# Side-chain changes in a minibinder against S-adenosylmethionine decarboxylase proenzyme

The target is S-adenosylmethionine decarboxylase proenzyme from Pseudomonadota.

Target sequence: MDFTGTHLLIDLFGCHGLDDIEVVEATLRETVAAAGATLLELRLHGFGKGQGVTGVAMLAESHISIHTWPEKDYAAADIFLCGRRHDLDAALKALASGLTAERYTEQRLQRGYGVEVPVG

Starting binder sequence: GDYSLEEYFEKFLELLAEDDPDFDELAEILEEVVENSDIVDLDIFFSEVVDFLFEDKMDPELVDEVFKIFHDAYSEFLDADDFDDKDNS

Every structure and outcome below comes from computation, with nothing measured at the bench.

Design 1. Relative to the starting binder, F54Y+H71M greatly weakens the predicted association. Binder F54 originally lies against target E41, R43 and M58, while binder H71 touches target F47 and hydrogen-bonds to W69. Tyrosine adds a hydroxyl and methionine removes a polar ring, but the variant cannot be placed reliably, so the cause is unclear. The starting binder remains the current lead.

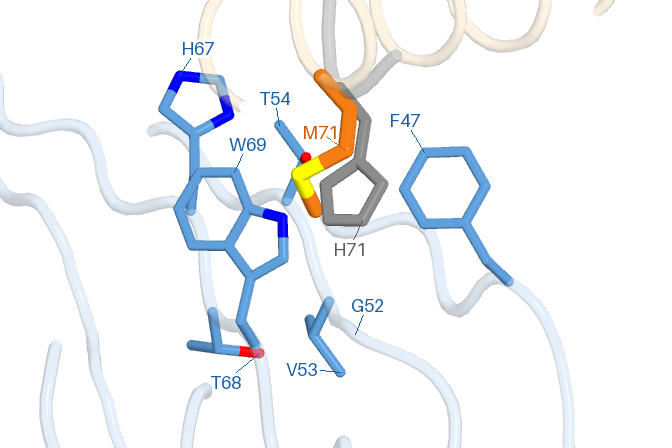
H71M near target F47, H67 and W69, with the old side chain gray, the new one orange and target residues blue. Only one of the repeated predictions is pictured each time, with dashes for its possible hydrogen bonds; the text counts only contacts that most of the models share.

Design 2. The computed outcome of D51E+Y74M is positive for binding. In binder helix 4, methionine keeps the tyrosine's contacts with target H67 and W69, and its flexibility may suit those rings. Binder E51, in helix 3, only grazes target H63. The contacts do not clearly explain the gain. Both changes are kept.

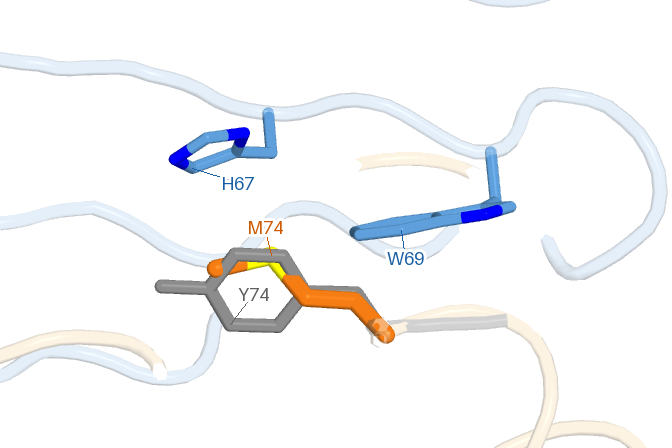
Y74M beside target H67 and W69.

Design 3. Predicted binding holds steady with D59T+K86I+S89Q. None of the original residues has a lasting target contact. Binder I86, in helix 5, now meets target F13, and the terminal Q89 brushes target T105, while binder T59 stays unengaged. The added contacts bring no net benefit, and the current lead stands.

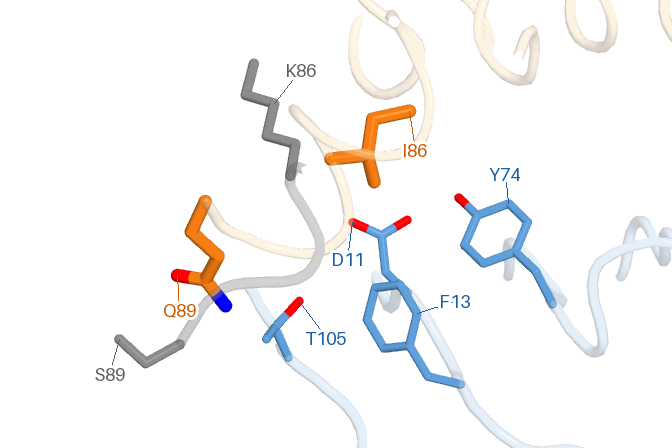
K86I+S89Q near target F13 and T105, with the old binder laid onto the new pose.

Design 4. Upon F46Q+F67N, the complex is predicted to form far less readily. Binder F46 covers target V56, S65 and H67 in the current lead, and binder F67 covers target R43, T54 and V56. Replacing both rings with polar amides probably removes much of the nonpolar burial over these strands, although no reliable bound structure emerges. The changes are dropped.

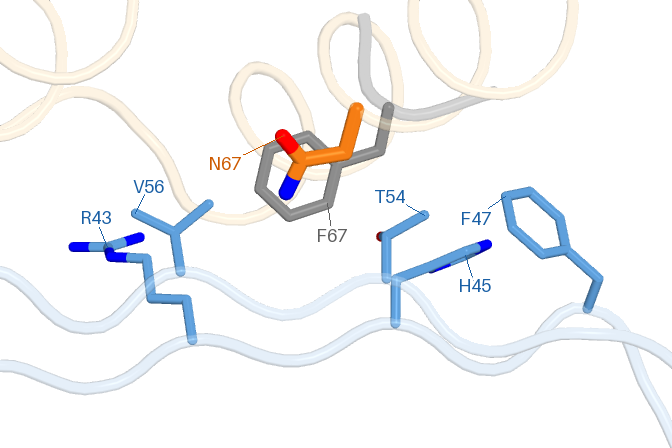
F67N near target R43, T54 and V56.

Design 5. Relative to the current lead, I44E+F54N weakens the modelled association. Binder position 44 only skims the target with either residue. At binder position 54, the short asparagine loses target E41 and R43 and hardly reaches M58, making the missing ring the likelier cause. Neither change is kept.

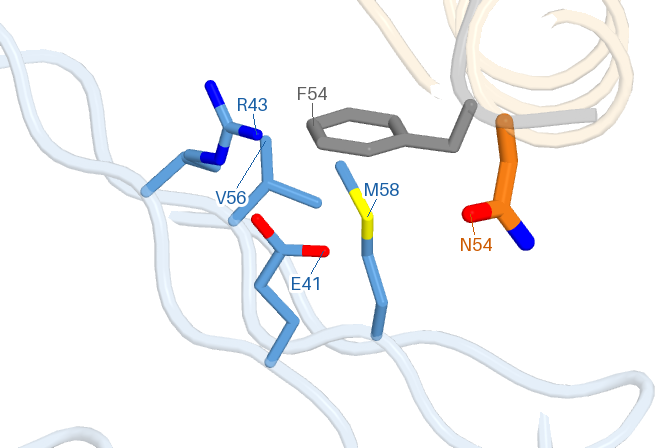
F54N near target E41, R43 and M58.

Design 6. For I39L+S89Q, the computed effect on binding is positive. Binder L39 settles against target Y74, which isoleucine only grazes, perhaps because leucine branches farther from the backbone. Binder Q89 reaches target R103, whereas serine has no stable partner. S89Q also appears in the neutral design 3, but neither change is tested alone. Both enter the current lead.

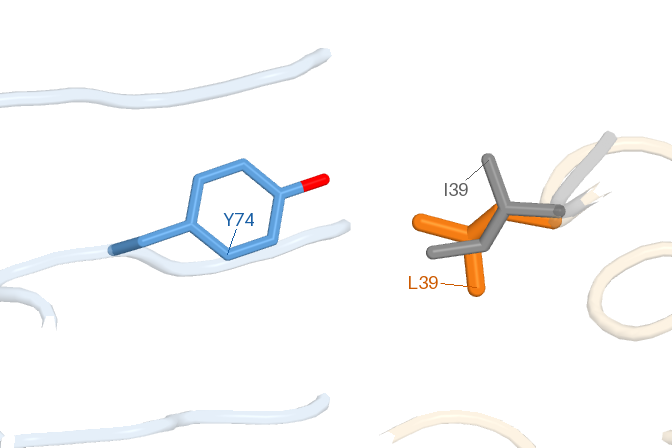
I39L beside target Y74.

Design 7. Predicted binding worsens sharply with E51K+L78Q. The charge reversal at binder position 51 removes a hydrogen bond to target H63. Binder Q78 still meets target W69 and Y74, but sets a polar group against their rings and loses a backbone hydrogen bond to target K72. The salt bridge from binder D84 to that lysine also goes. The current lead stands.

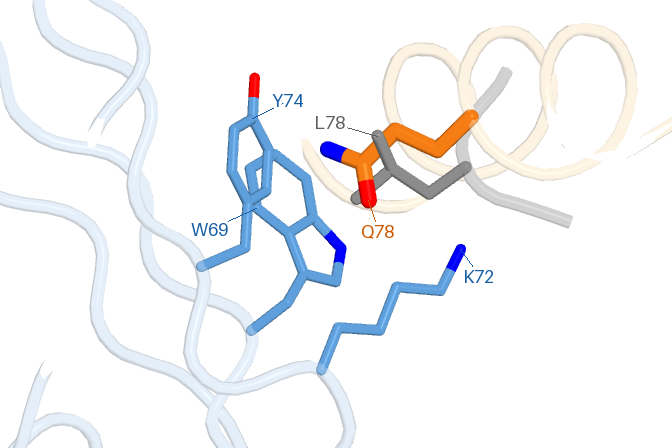
L78Q among target W69, K72 and Y74.

Design 8. Upon E6Q+F46L+K68Y, the modelled complex forms much less readily. Binder F46 spans target T54, V56, S65 and H67, while leucine retains only H67, suggesting that a smaller nonpolar group cannot fill this site. Binder Y68 sits closer against target F47 than lysine does, and binder Q6 just reaches target V117. All three changes are discarded.

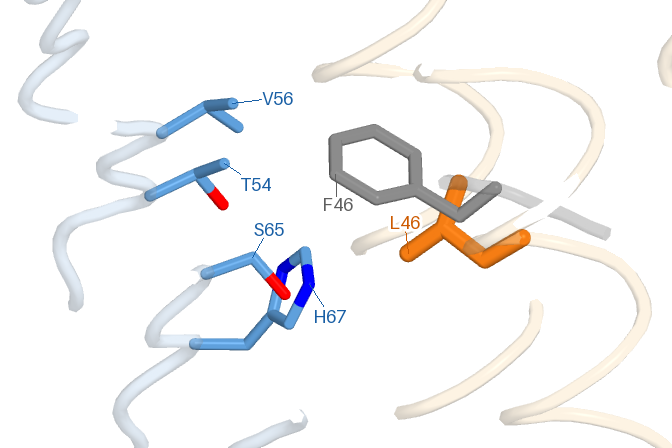
F46L near target T54, V56, S65 and H67.

Design 9. Compared with the current lead, D43E+K68D leaves the predicted association about the same. Binder E43 gains contact with target L9, but stays near the like-charged target D78 and also approaches D11. Binder D68 adds a hydrogen bond to target H45, while binder E51 loses its bond to target H63. Gains and losses may cancel, and neither change is kept.

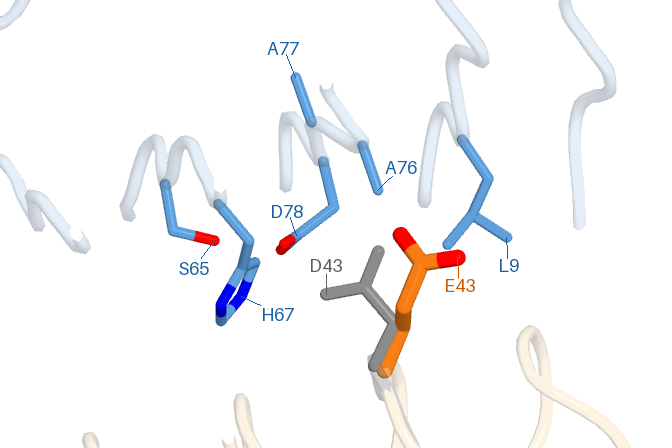
D43E near target L9 and D78.

Design 10. The computed outcome of E51I+L78K+F83M is negative for binding. Binder I51 cannot make glutamate's hydrogen bond to target H63. Binder K78 leaves target W69 and Y74 and lies against the like-charged K72, and binder M83 loses phenylalanine's contacts with target F13 and Y74. Any of these losses could contribute, and the current lead stays.

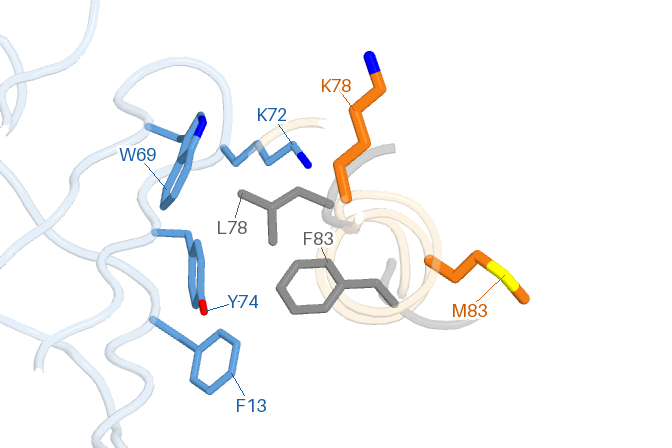
L78K+F83M near target F13, W69, K72 and Y74.

Design 11. Predicted binding improves with F9L+D43Q+D87L. Binder Q43 removes a negative charge beside target D78, rests on target L9 and hydrogen-bonds to the backbone of target A77. Binder L87 nestles against target F13, K72 and Y74, where aspartate makes only glancing contact. Binder position 9 stays off the interface, so reduced repulsion and added nonpolar contact are the plausible causes. All three changes carry forward.

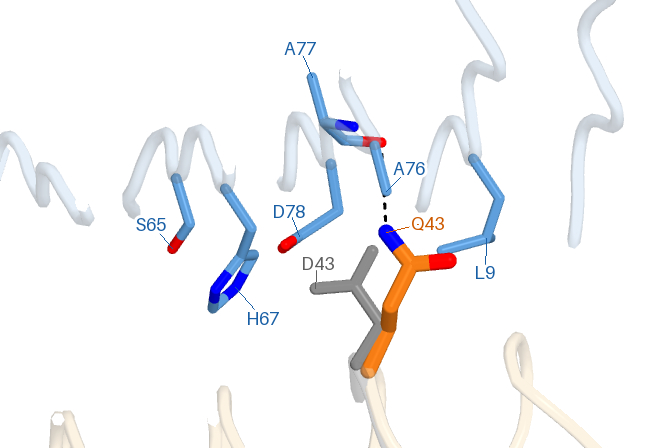
D43Q near target L9, A77 and D78.

Design 12. Upon Q43R+E48D+D64T, the complex is expected to form about as readily. The binder's new arginine makes salt bridges with target D11 and D78, and binder D48 preserves one with target R111. However, binder T64 gives up a salt bridge to target R43 and a hydrogen bond to H45, and binder K86 loses target D11. These trades may offset each other, and none of the changes is adopted.

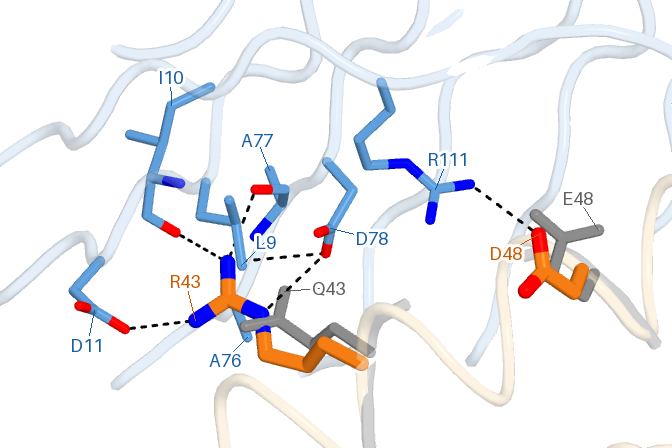
Q43R+E48D near target D11, D78 and R111.

Design 13. Relative to the current lead, L13R+F46L+F54L greatly weakens the predicted association. Binder L46 loses target V56, and binder L54 exchanges target E41 and R43 for V56 while keeping M58. Binder position 13 has no lasting target contact either way. The two lost rings probably matter most, though arginine could also disturb the binder's fold. The changes are dropped.

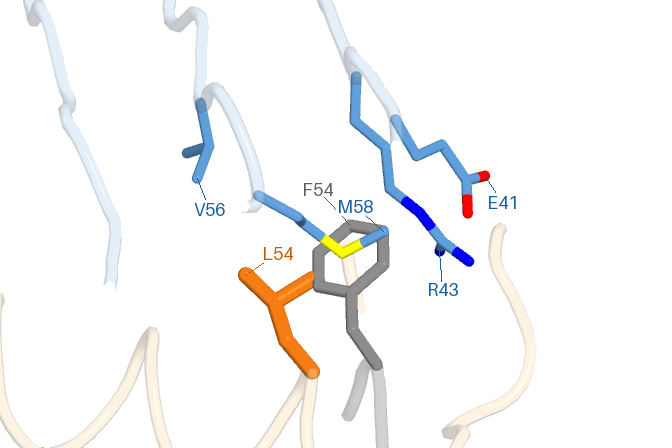
F54L near target E41, R43, V56 and M58.

Design 14. For D41Q+V50I, the computed effect on binding is flat. Binder position 41 remains unengaged, while the slightly larger I50 keeps target V56 and adds H63. The site appears to tolerate the extra carbon, and the current lead is unchanged.

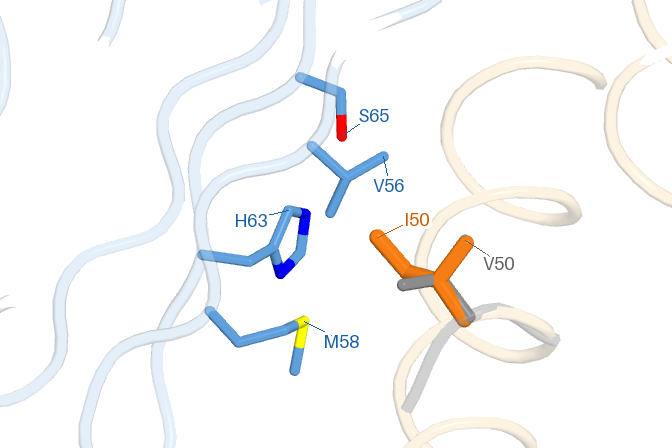
V50I beside target V56 and H63.

Design 15. Modelled binding worsens with F67T+Q89W. Binder T67 touches target H45, F47 and T54 but loses the ring's contacts with target R43 and V56, probably because it is too short. Binder W89 also loses a backbone hydrogen bond to target R103, so either change may be responsible. Neither is kept.

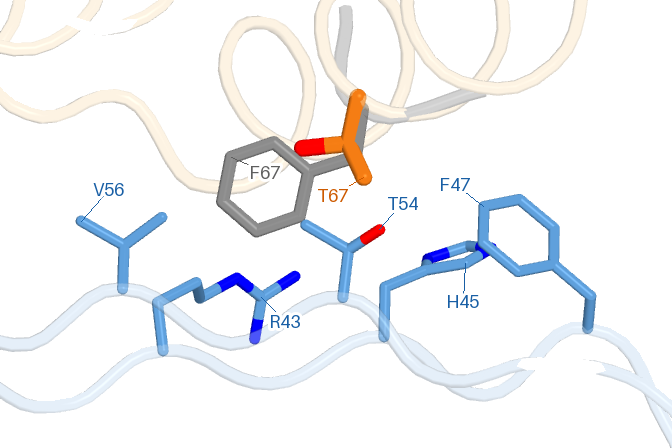
F67T near target R43, H45, F47, T54 and V56.

Design 16. Upon Q43Y+F54L, the complex is predicted to form less readily. Binder Y43 stays on target L9 but exchanges the hydrogen bond to target A77 for one to target Y74. Binder L54 keeps only target M58. Losing target E41 and R43, as in designs 5 and 13, again points toward the missing ring. The current lead stands.

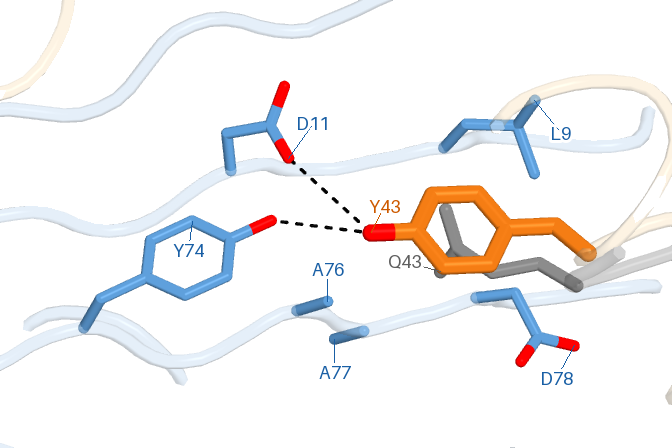
Q43Y near target L9, Y74, A76 and A77.

Design 17. Against the current lead, V50F+E51S+M74L greatly weakens the computed association. Binder S51 loses glutamate's salt bridge to target R111. Binder F50 keeps target V56 and extends to R43, possibly crowding neighbouring rings, while binder L74 retains methionine's contacts with target H67 and W69. The contacts do not single out a cause, and the changes are discarded.

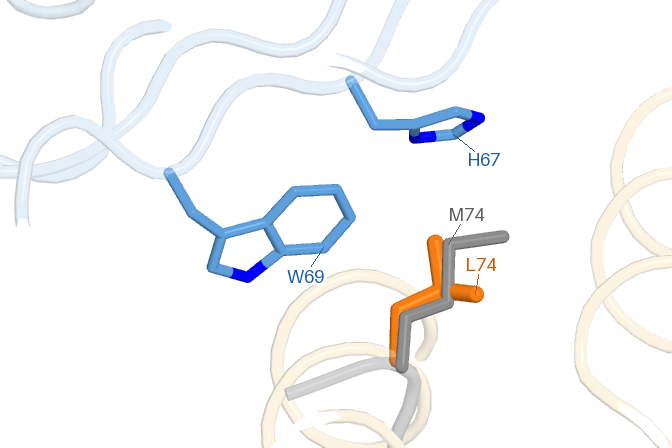
M74L beside target H67 and W69.

Design 11 is the best overall, with predicted binding far better than that of the starting binder and a confidently modelled interface. It carries F9L+I39L+D43Q+D51E+Y74M+D87L+S89Q.

Final binder sequence: GDYSLEEYLEKFLELLAEDDPDFDELAEILEEVVENSDLVDLQIFFSEVVEFLFEDKMDPELVDEVFKIFHDAMSEFLDADDFDDKLNQ

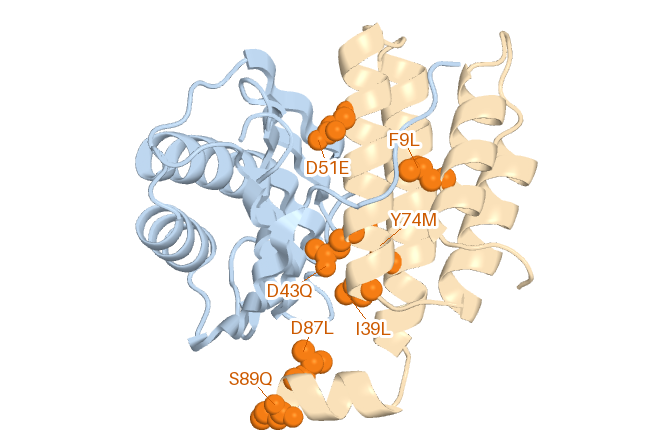
The final complex, with the target pale blue, the binder pale orange and side chains that differ from the start as orange spheres.

Because every design combines changes, preferences at single positions are inferences. The predictions favor phenylalanine at binder positions 46, 54 and 67, covering the target strands around R43, V56, M58 and H67. They also favor nonpolar side chains, namely binder L39, M74, L78, F83 and L87, along target W69, Y74 and F13, with binder H71 retained beside target F47 and W69.

Among polar positions, the predictions favor glutamine over an acid at binder position 43, near target D78, and tolerate arginine there. They favor glutamate at binder position 51, within reach of target H63 or R111. The changes to avoid are those that accompany weaker predicted binding, chiefly smaller or more polar replacements for the three central phenylalanines, a polar or charged residue at binder position 78, and loss of the acid at binder position 51.